User: What surface does this nanobody cover on its target, the FAD-binding FR-type domain of the electron transfer subunit of Bacillus anthracis dihydroorotate dehydrogenase B (NAD(+))?

Target: MQKQNMIVVNQKEIAKNIYELVLQGTLVQQMNEPGQFVHIKVAEGIAPLLRRPISICNVDQEKNEFTMLYRAEGQGTKTLATRKQGEMVDVLGPLGHGFPV

Starting nanobody: EVQLVESGGGLVQAGGSLRLFCAASGFALSERLSAWLRQAPGKRREWVAYIDPEGSTTYADSVRDRFTISRDNAKNTVSLQMNSLKPEDTAIYFCAALEDDDDLPETSGSLIPHWGQGTQVTVSS

In silico complex, binder last:
């Protein structure tokens, strides 16, 4: 488990308030089990409440990319939905299914 | 258990048509966002068409006006009518549906896609 600033490859609103986010970074090499998730930082600061757990939906280890899908209904996820290609997202993980860090 | 099974793929000449079908079991498509995706050789899987629970549809620019997504709530199926097919439409086509992630806190907004094995569409020039 590791913290990494990952690059937004693409983010697209695929339906009302539903976003597909593709992130790139070497952390993807540790993503190798079904049901893994990450903690995404959605606000500035160091408090754990500034992170949201989001499941890893697809992994491309050759490109160092993973995909996640989420509803942008809360303030934190609405902020995450404003990230554009080339921006950085603070990612903590991968984390096991239902097992805390 | 959620299952999605695609059918209707095959080999077709450029300019031809195909209709793909996706049958769902284990949940109601009327309550979920459903989609067709495709993956061409050596390329990233891309979203092609979506239909939400209200019946609103959205298409990728590359297929706009040629493809039509529809849902039959009584049969619990989603289909993709593909017209004016081009060689660049050659891909494995996947049906998908989105579920809320029951294993994470609801405040996360996390979603899990379910998709089937895919069906091959090959468009010859």

Expert: It covers a largely hydrophobic face of beta strands. With each chain numbered sequentially, not by an antibody scheme, the binder's CDR3 lies across target P53 to S55 and L69 to R71, while its other loops and framework meet the area around target I14 and E20. All structures and binding effects here come from evaluating modelled interfaces, not from measurement.

User: With the starting design as the current lead, what does Y50V+S108H+G109V do?

Expert: This candidate is predicted to bind far worse. In the lead, binder Y50 rests on target I14, S108 hydrogen-bonds to the backbone of target P53, and G109 pairs its backbone with that of target R71. The candidate has no reliable placement. Added bulk in CDR3 may prevent a close approach, but the mutations are not separated.

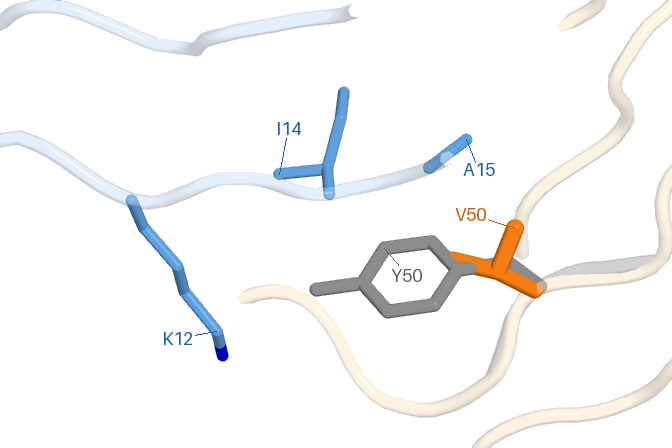
Y50V is overlaid on the earlier pose near target K12, I14 and A15, with the old side chain gray, the new one orange and target residues blue. Here and below, any dashes link polar atoms that lie close in one sampled model; the discussion ignores those that don't recur across predictions.

User: How about T58D?

Expert: It is predicted to bind better and becomes the current lead. Neither threonine nor aspartate at this CDR2 position touches the target consistently, so contacts do not explain the gain.

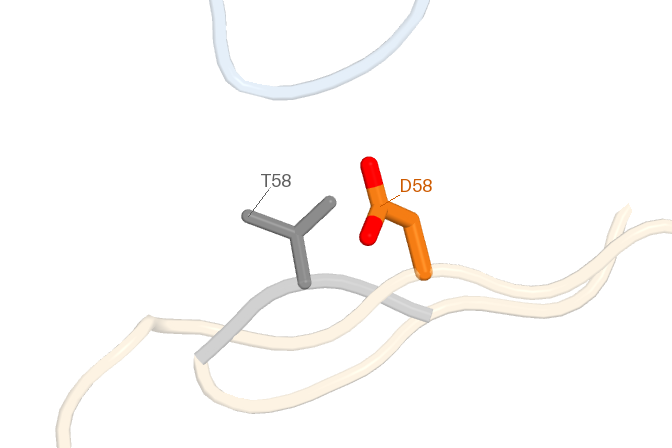
T58D is shown with no target residue close enough to draw.

User: What happens with Y50M+P105W+L111E?

Expert: Predicted binding is far worse. In the lead, binder Y50 touches target A15 and P105 touches target P53, while L111 nestles among target I18, L69, Y70 and R71. The candidate's position is uncertain. Burying glutamate in that greasy patch is plausibly costly, though the other mutations may contribute.

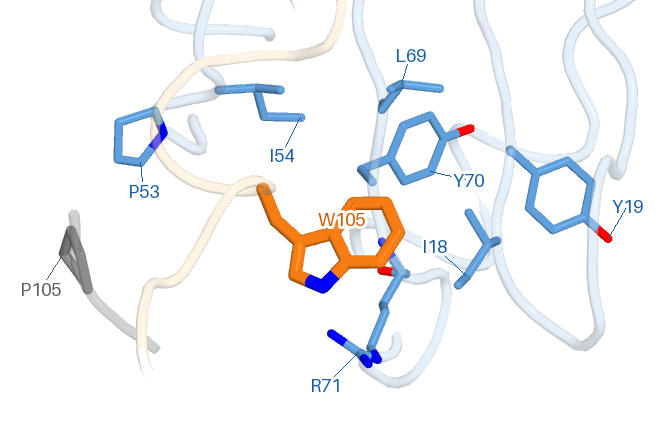
P105W is overlaid on the earlier pose, with target residues including P53, I54 and R71.

User: And D101P?

Expert: The candidate is expected to bind far worse. Binder D101, in CDR3, hydrogen-bonds to target S55. Proline lacks its polar side chain and restricts the backbone, and either difference could explain why no dependable pose emerges.

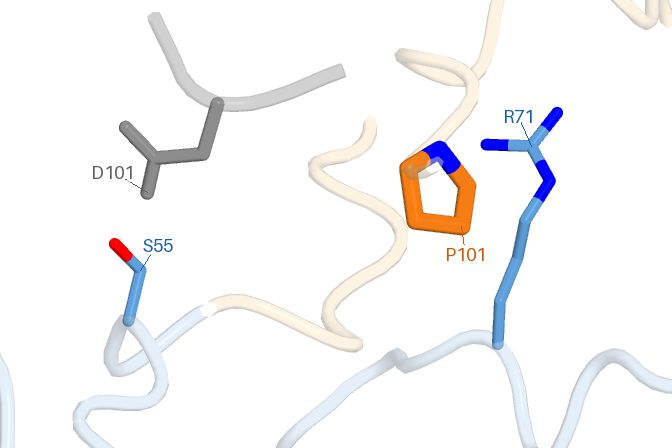
D101P is overlaid on the earlier pose beside target S55 and R71.

User: What does L104D+S108G+P113A give?

Expert: It is predicted to bind far worse, with no clear docking. In the lead, binder L104 covers target F37, P53 and I54, S108 bonds to target P53, and P113 lies against target C57 and L69. Charging one hydrophobic contact while trimming the others probably undermines CDR3, but no single mutation can be blamed.

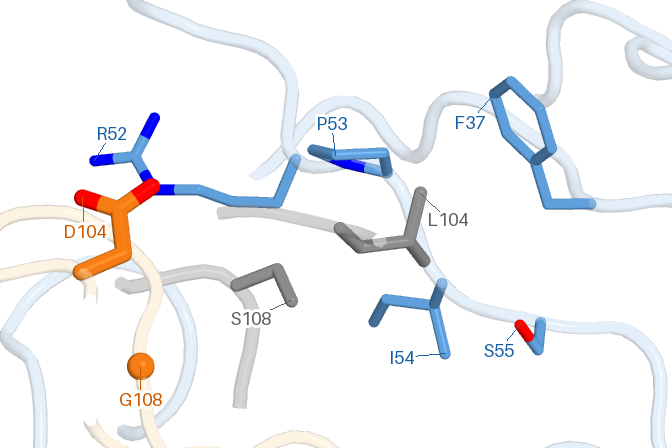
S108G and L104D are overlaid on the earlier pose near target F37, P53 and I54.

User: How does Y50R+D100G+S110D fare?

Expert: Far worse binding is predicted, and the pose is unresolved. The mutations remove binder D100's salt bridge to target R71, put a charge where S110 meets target I54 and the S55 backbone, and replace the ring touching target A15. Any of these could matter.

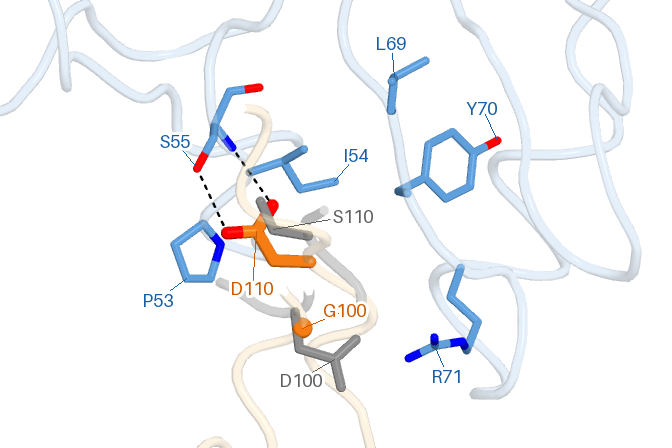
S110D and D100G are shown with target I54, S55, R71 and their neighbors.

User: What about S110G alone?

Expert: It is predicted to bind worse. Binder S110 sits against target I54 and hydrogen-bonds to the backbone of target S55, whereas glycine only grazes target I54, L69 and Y70. Even this small side chain appears to supply useful packing and polar contact.

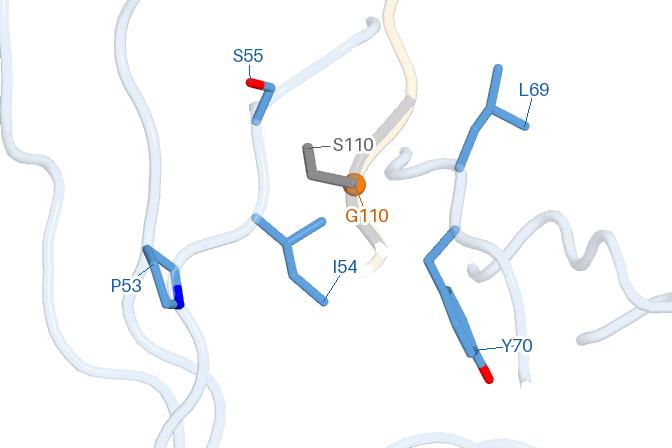
S110G is shown among target P53, I54, S55, L69 and Y70.

User: What does L33Y do in CDR1?

Expert: Modelled binding becomes far worse. Binder L33 only brushes target A15 and I18, yet the tyrosine candidate cannot be placed with confidence. The larger ring may not fit, although such light contacts do not establish a cause.

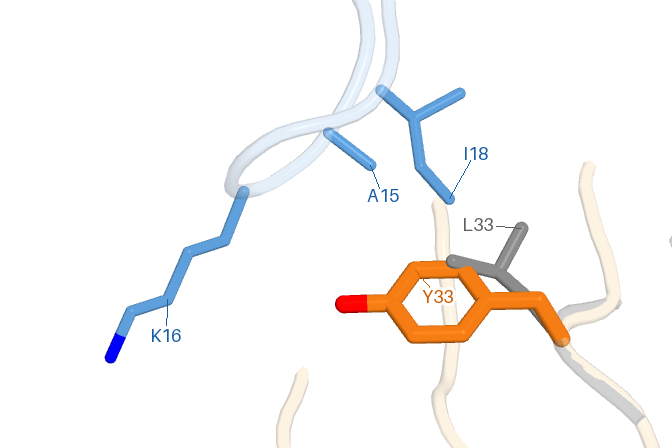
L33Y is overlaid on the earlier pose near target A15, K16 and I18.

User: And I112N?

Expert: This one is predicted to bind far worse. Binder I112 has no consistent target contact in the lead, and asparagine just skims target S55. Elsewhere, binder L111 loses its packing on target R71, and binder R44 is no longer near the like charge of target K63. Isoleucine may therefore help position the loop.

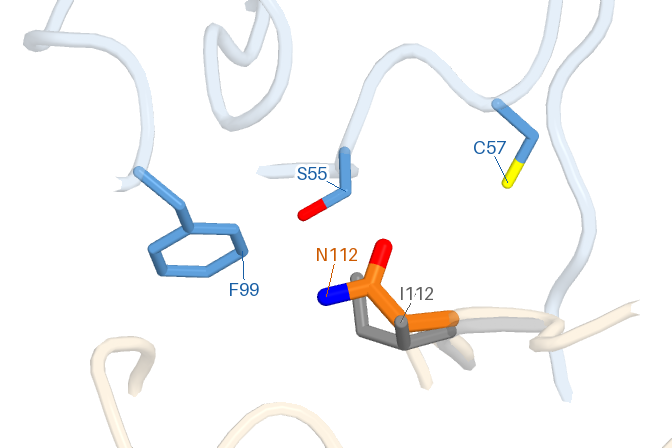
I112N is shown with target S55, C57 and F99.

User: How does L111W compare?

Expert: Far worse binding is expected, and no convincing pose emerges. Binder L111 fits against target I18, L69, Y70 and R71 while making a backbone hydrogen bond to target L69. Tryptophan is also hydrophobic, but probably too large to preserve that arrangement.

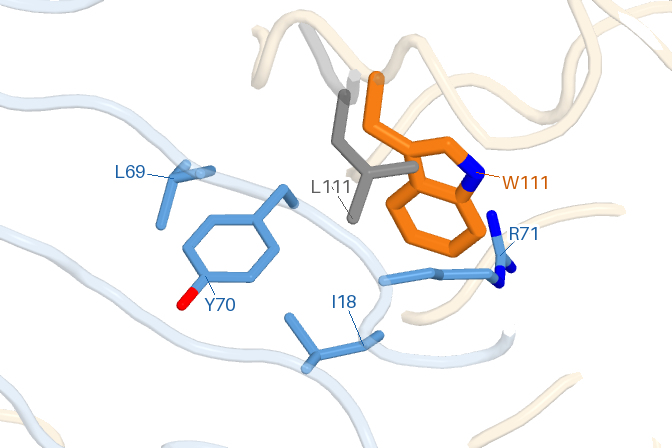
L111W is overlaid on the earlier pose among target I18, L69, Y70 and R71.

User: And L111I?

Expert: It is predicted to bind better, so the current lead now carries T58D+L111I. Isoleucine keeps the backbone bond and the packing on target L69, Y70 and R71, though not on I18. Binder L104 also gains contact with target S55. A beta-branched side chain of the same size may suit this strand-like pairing.

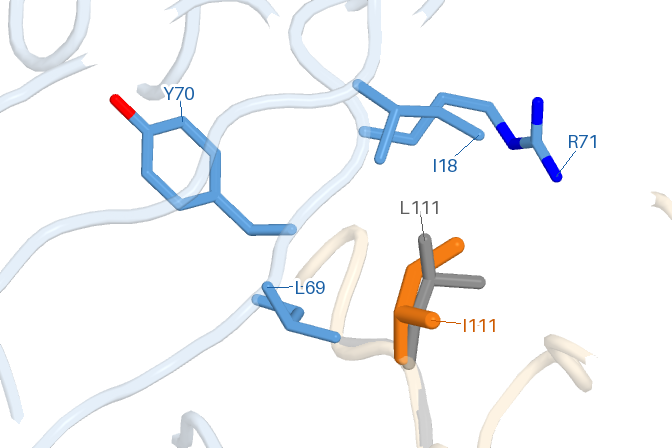
L111I is shown among target I18, L69, Y70 and R71.

User: What does D103V do?

Expert: On this lead, it is predicted to bind far worse. Binder D103, in CDR3, has no stable partner on the target, and the valine candidate lacks a reliable pose. The contacts leave the loss unexplained.

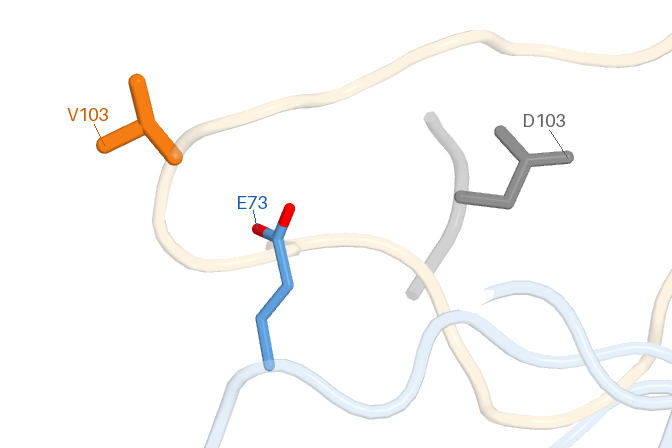
D103V is overlaid on the earlier pose near target E73.

User: How about S110T?

Expert: The prediction is for far worse binding, with no settled placement. In this lead, binder S110 touches target I54 and hydrogen-bonds to both the backbone and side chain of target S55. Threonine keeps a hydroxyl, so its extra methyl group may be crowding a tight site.

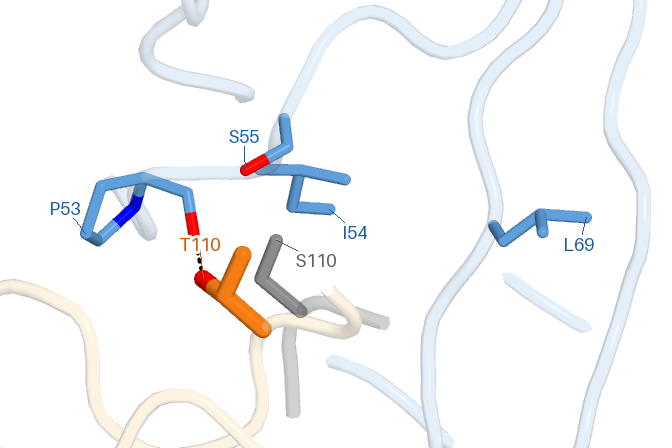
S110T is shown with target P53, I54, S55 and L69.

User: What comes of D102P?

Expert: Better binding is predicted, and D102P joins the current lead. Neither residue at this CDR3 position keeps a contact with the target. Proline might steady the loop or ease repulsion within its run of aspartates, but the contacts cannot tell us.

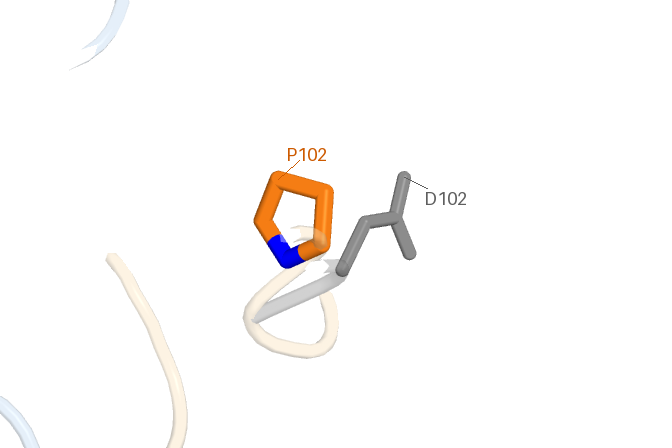
D102P is shown with no target residue near enough to draw.

User: And S108F?

Expert: This candidate is predicted to bind far worse. Phenylalanine lies against target R52 and P53 but gives up serine's hydrogen bond to the P53 backbone. Binder L104 also loses contact with target F37 and S55, suggesting that the ring displaces neighboring parts of the loop.

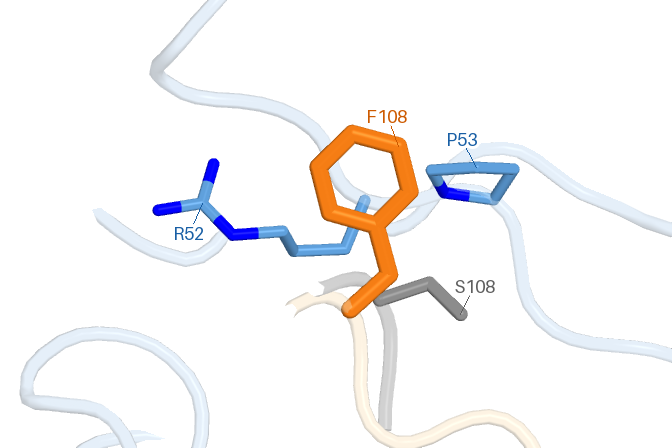
S108F is shown beside target R52 and P53.

User: What about Y50V+P53K+D103V, which changes the binder's own P53?

Expert: It is predicted to bind better, and all three mutations enter the current lead. Binder V50 only grazes target I14 and A15, where tyrosine packs more fully. Binder positions 53 and 103 make no lasting target contact before or after, while binder I111 gains packing on target I18. D103V alone is predicted to harm an earlier lead, so its effect seems to depend on context, and no single mutation earns the credit.

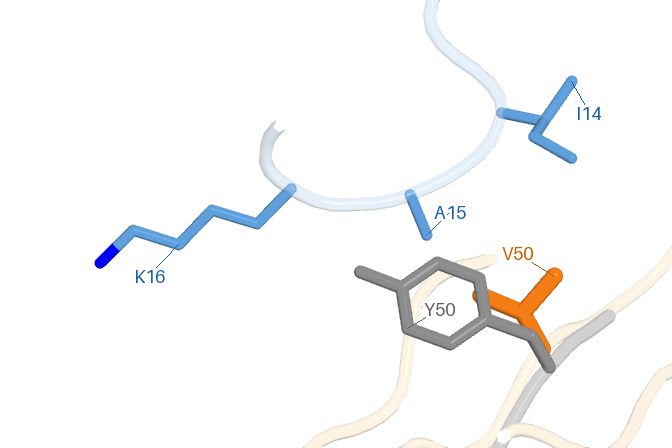
Y50V is shown with target I14, A15 and K16.

User: How does S110A fare?

Expert: Predicted binding is worse. Alanine still touches target I54 but cannot make serine's hydrogen bond to the backbone of target S55. Together with the glycine result, this suggests that the hydroxyl matters.

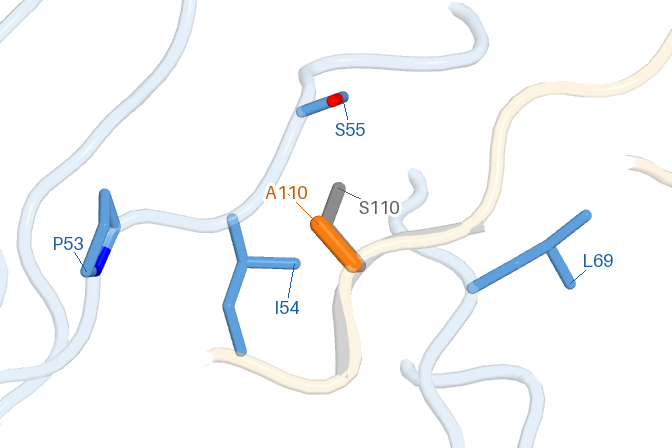
S110A is shown with target P53, I54, S55 and L69.

User: And V103D+I111L+P113A?

Expert: It is expected to bind worse. Binder A113 scarcely reaches target C57 and L69, which proline covers. L111 keeps its backbone bond but loses contact with target R71, and position 103 still has no steady partner. Binder L98 shifts from target I18 to L69, and S110 gains a hydrogen bond to target S55. Thinner packing may outweigh that gain, though the mutations are not isolated here.

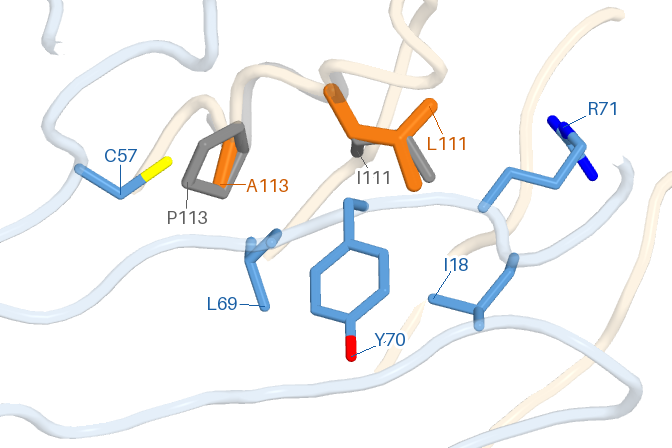
I111L and P113A are shown with target I18, C57, L69, Y70 and R71.

User: Which candidate ranks highest overall?

Expert: The one carrying Y50V+P53K+T58D+D102P+D103V+L111I. It is predicted to bind far better than the start, and its interface is modelled with confidence.

Its sequence: EVQLVESGGGLVQAGGSLRLFCAASGFALSERLSAWLRQAPGKRREWVAVIDKEGSTDYADSVRDRFTISRDNAKNTVSLQMNSLKPEDTAIYFCAALEDDPVLPETSGSIIPHWGQGTQVTVSS

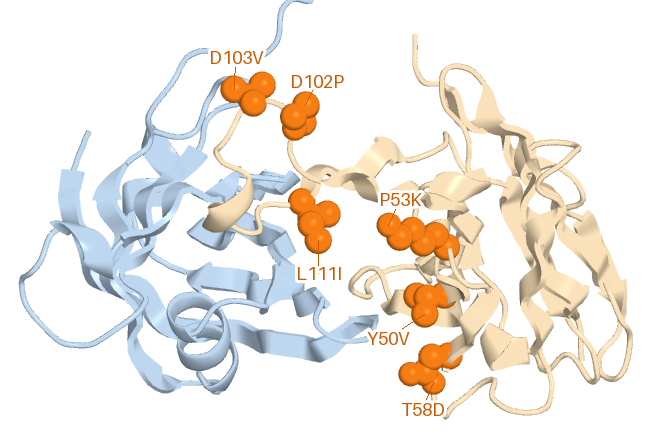
The whole complex shows the target in pale blue and the binder in pale orange, with side chains that differ from the start as orange spheres.

User: What does this target want from a binder?

Expert: The predictions favor a CDR3 that lies close along the target's strands, with binder G109 and I111 making backbone hydrogen bonds to target R71 and L69. Position 111 suits a medium aliphatic side chain, with isoleucine ahead of leucine. Serine is favored at 108 and 110, where a small hydroxyl can reach the backbone of target P53 and S55.

Around that core, binder L104 covers target F37 and P53, P113 meets target C57 and L69, L98 meets target I18, and I112 meets target F99. Binder D100 forms a salt bridge with target R71, and D101 hydrogen-bonds to target S55. From the framework, W47 contacts target I14, E20 and L69, and R44 pairs with target E65. Several of these roles rest on modelled contacts without a single mutation to test them.

The predictions disfavor large rings at binder 33, 108 and 111, trimming or enlarging S110, proline at 101 and asparagine at 112. Charges at 104 and 111 also look risky, though they appear only in combinations. Positions with no steady target contact still deserve attention, since aspartate at 58 and proline at 102 each improve predicted binding.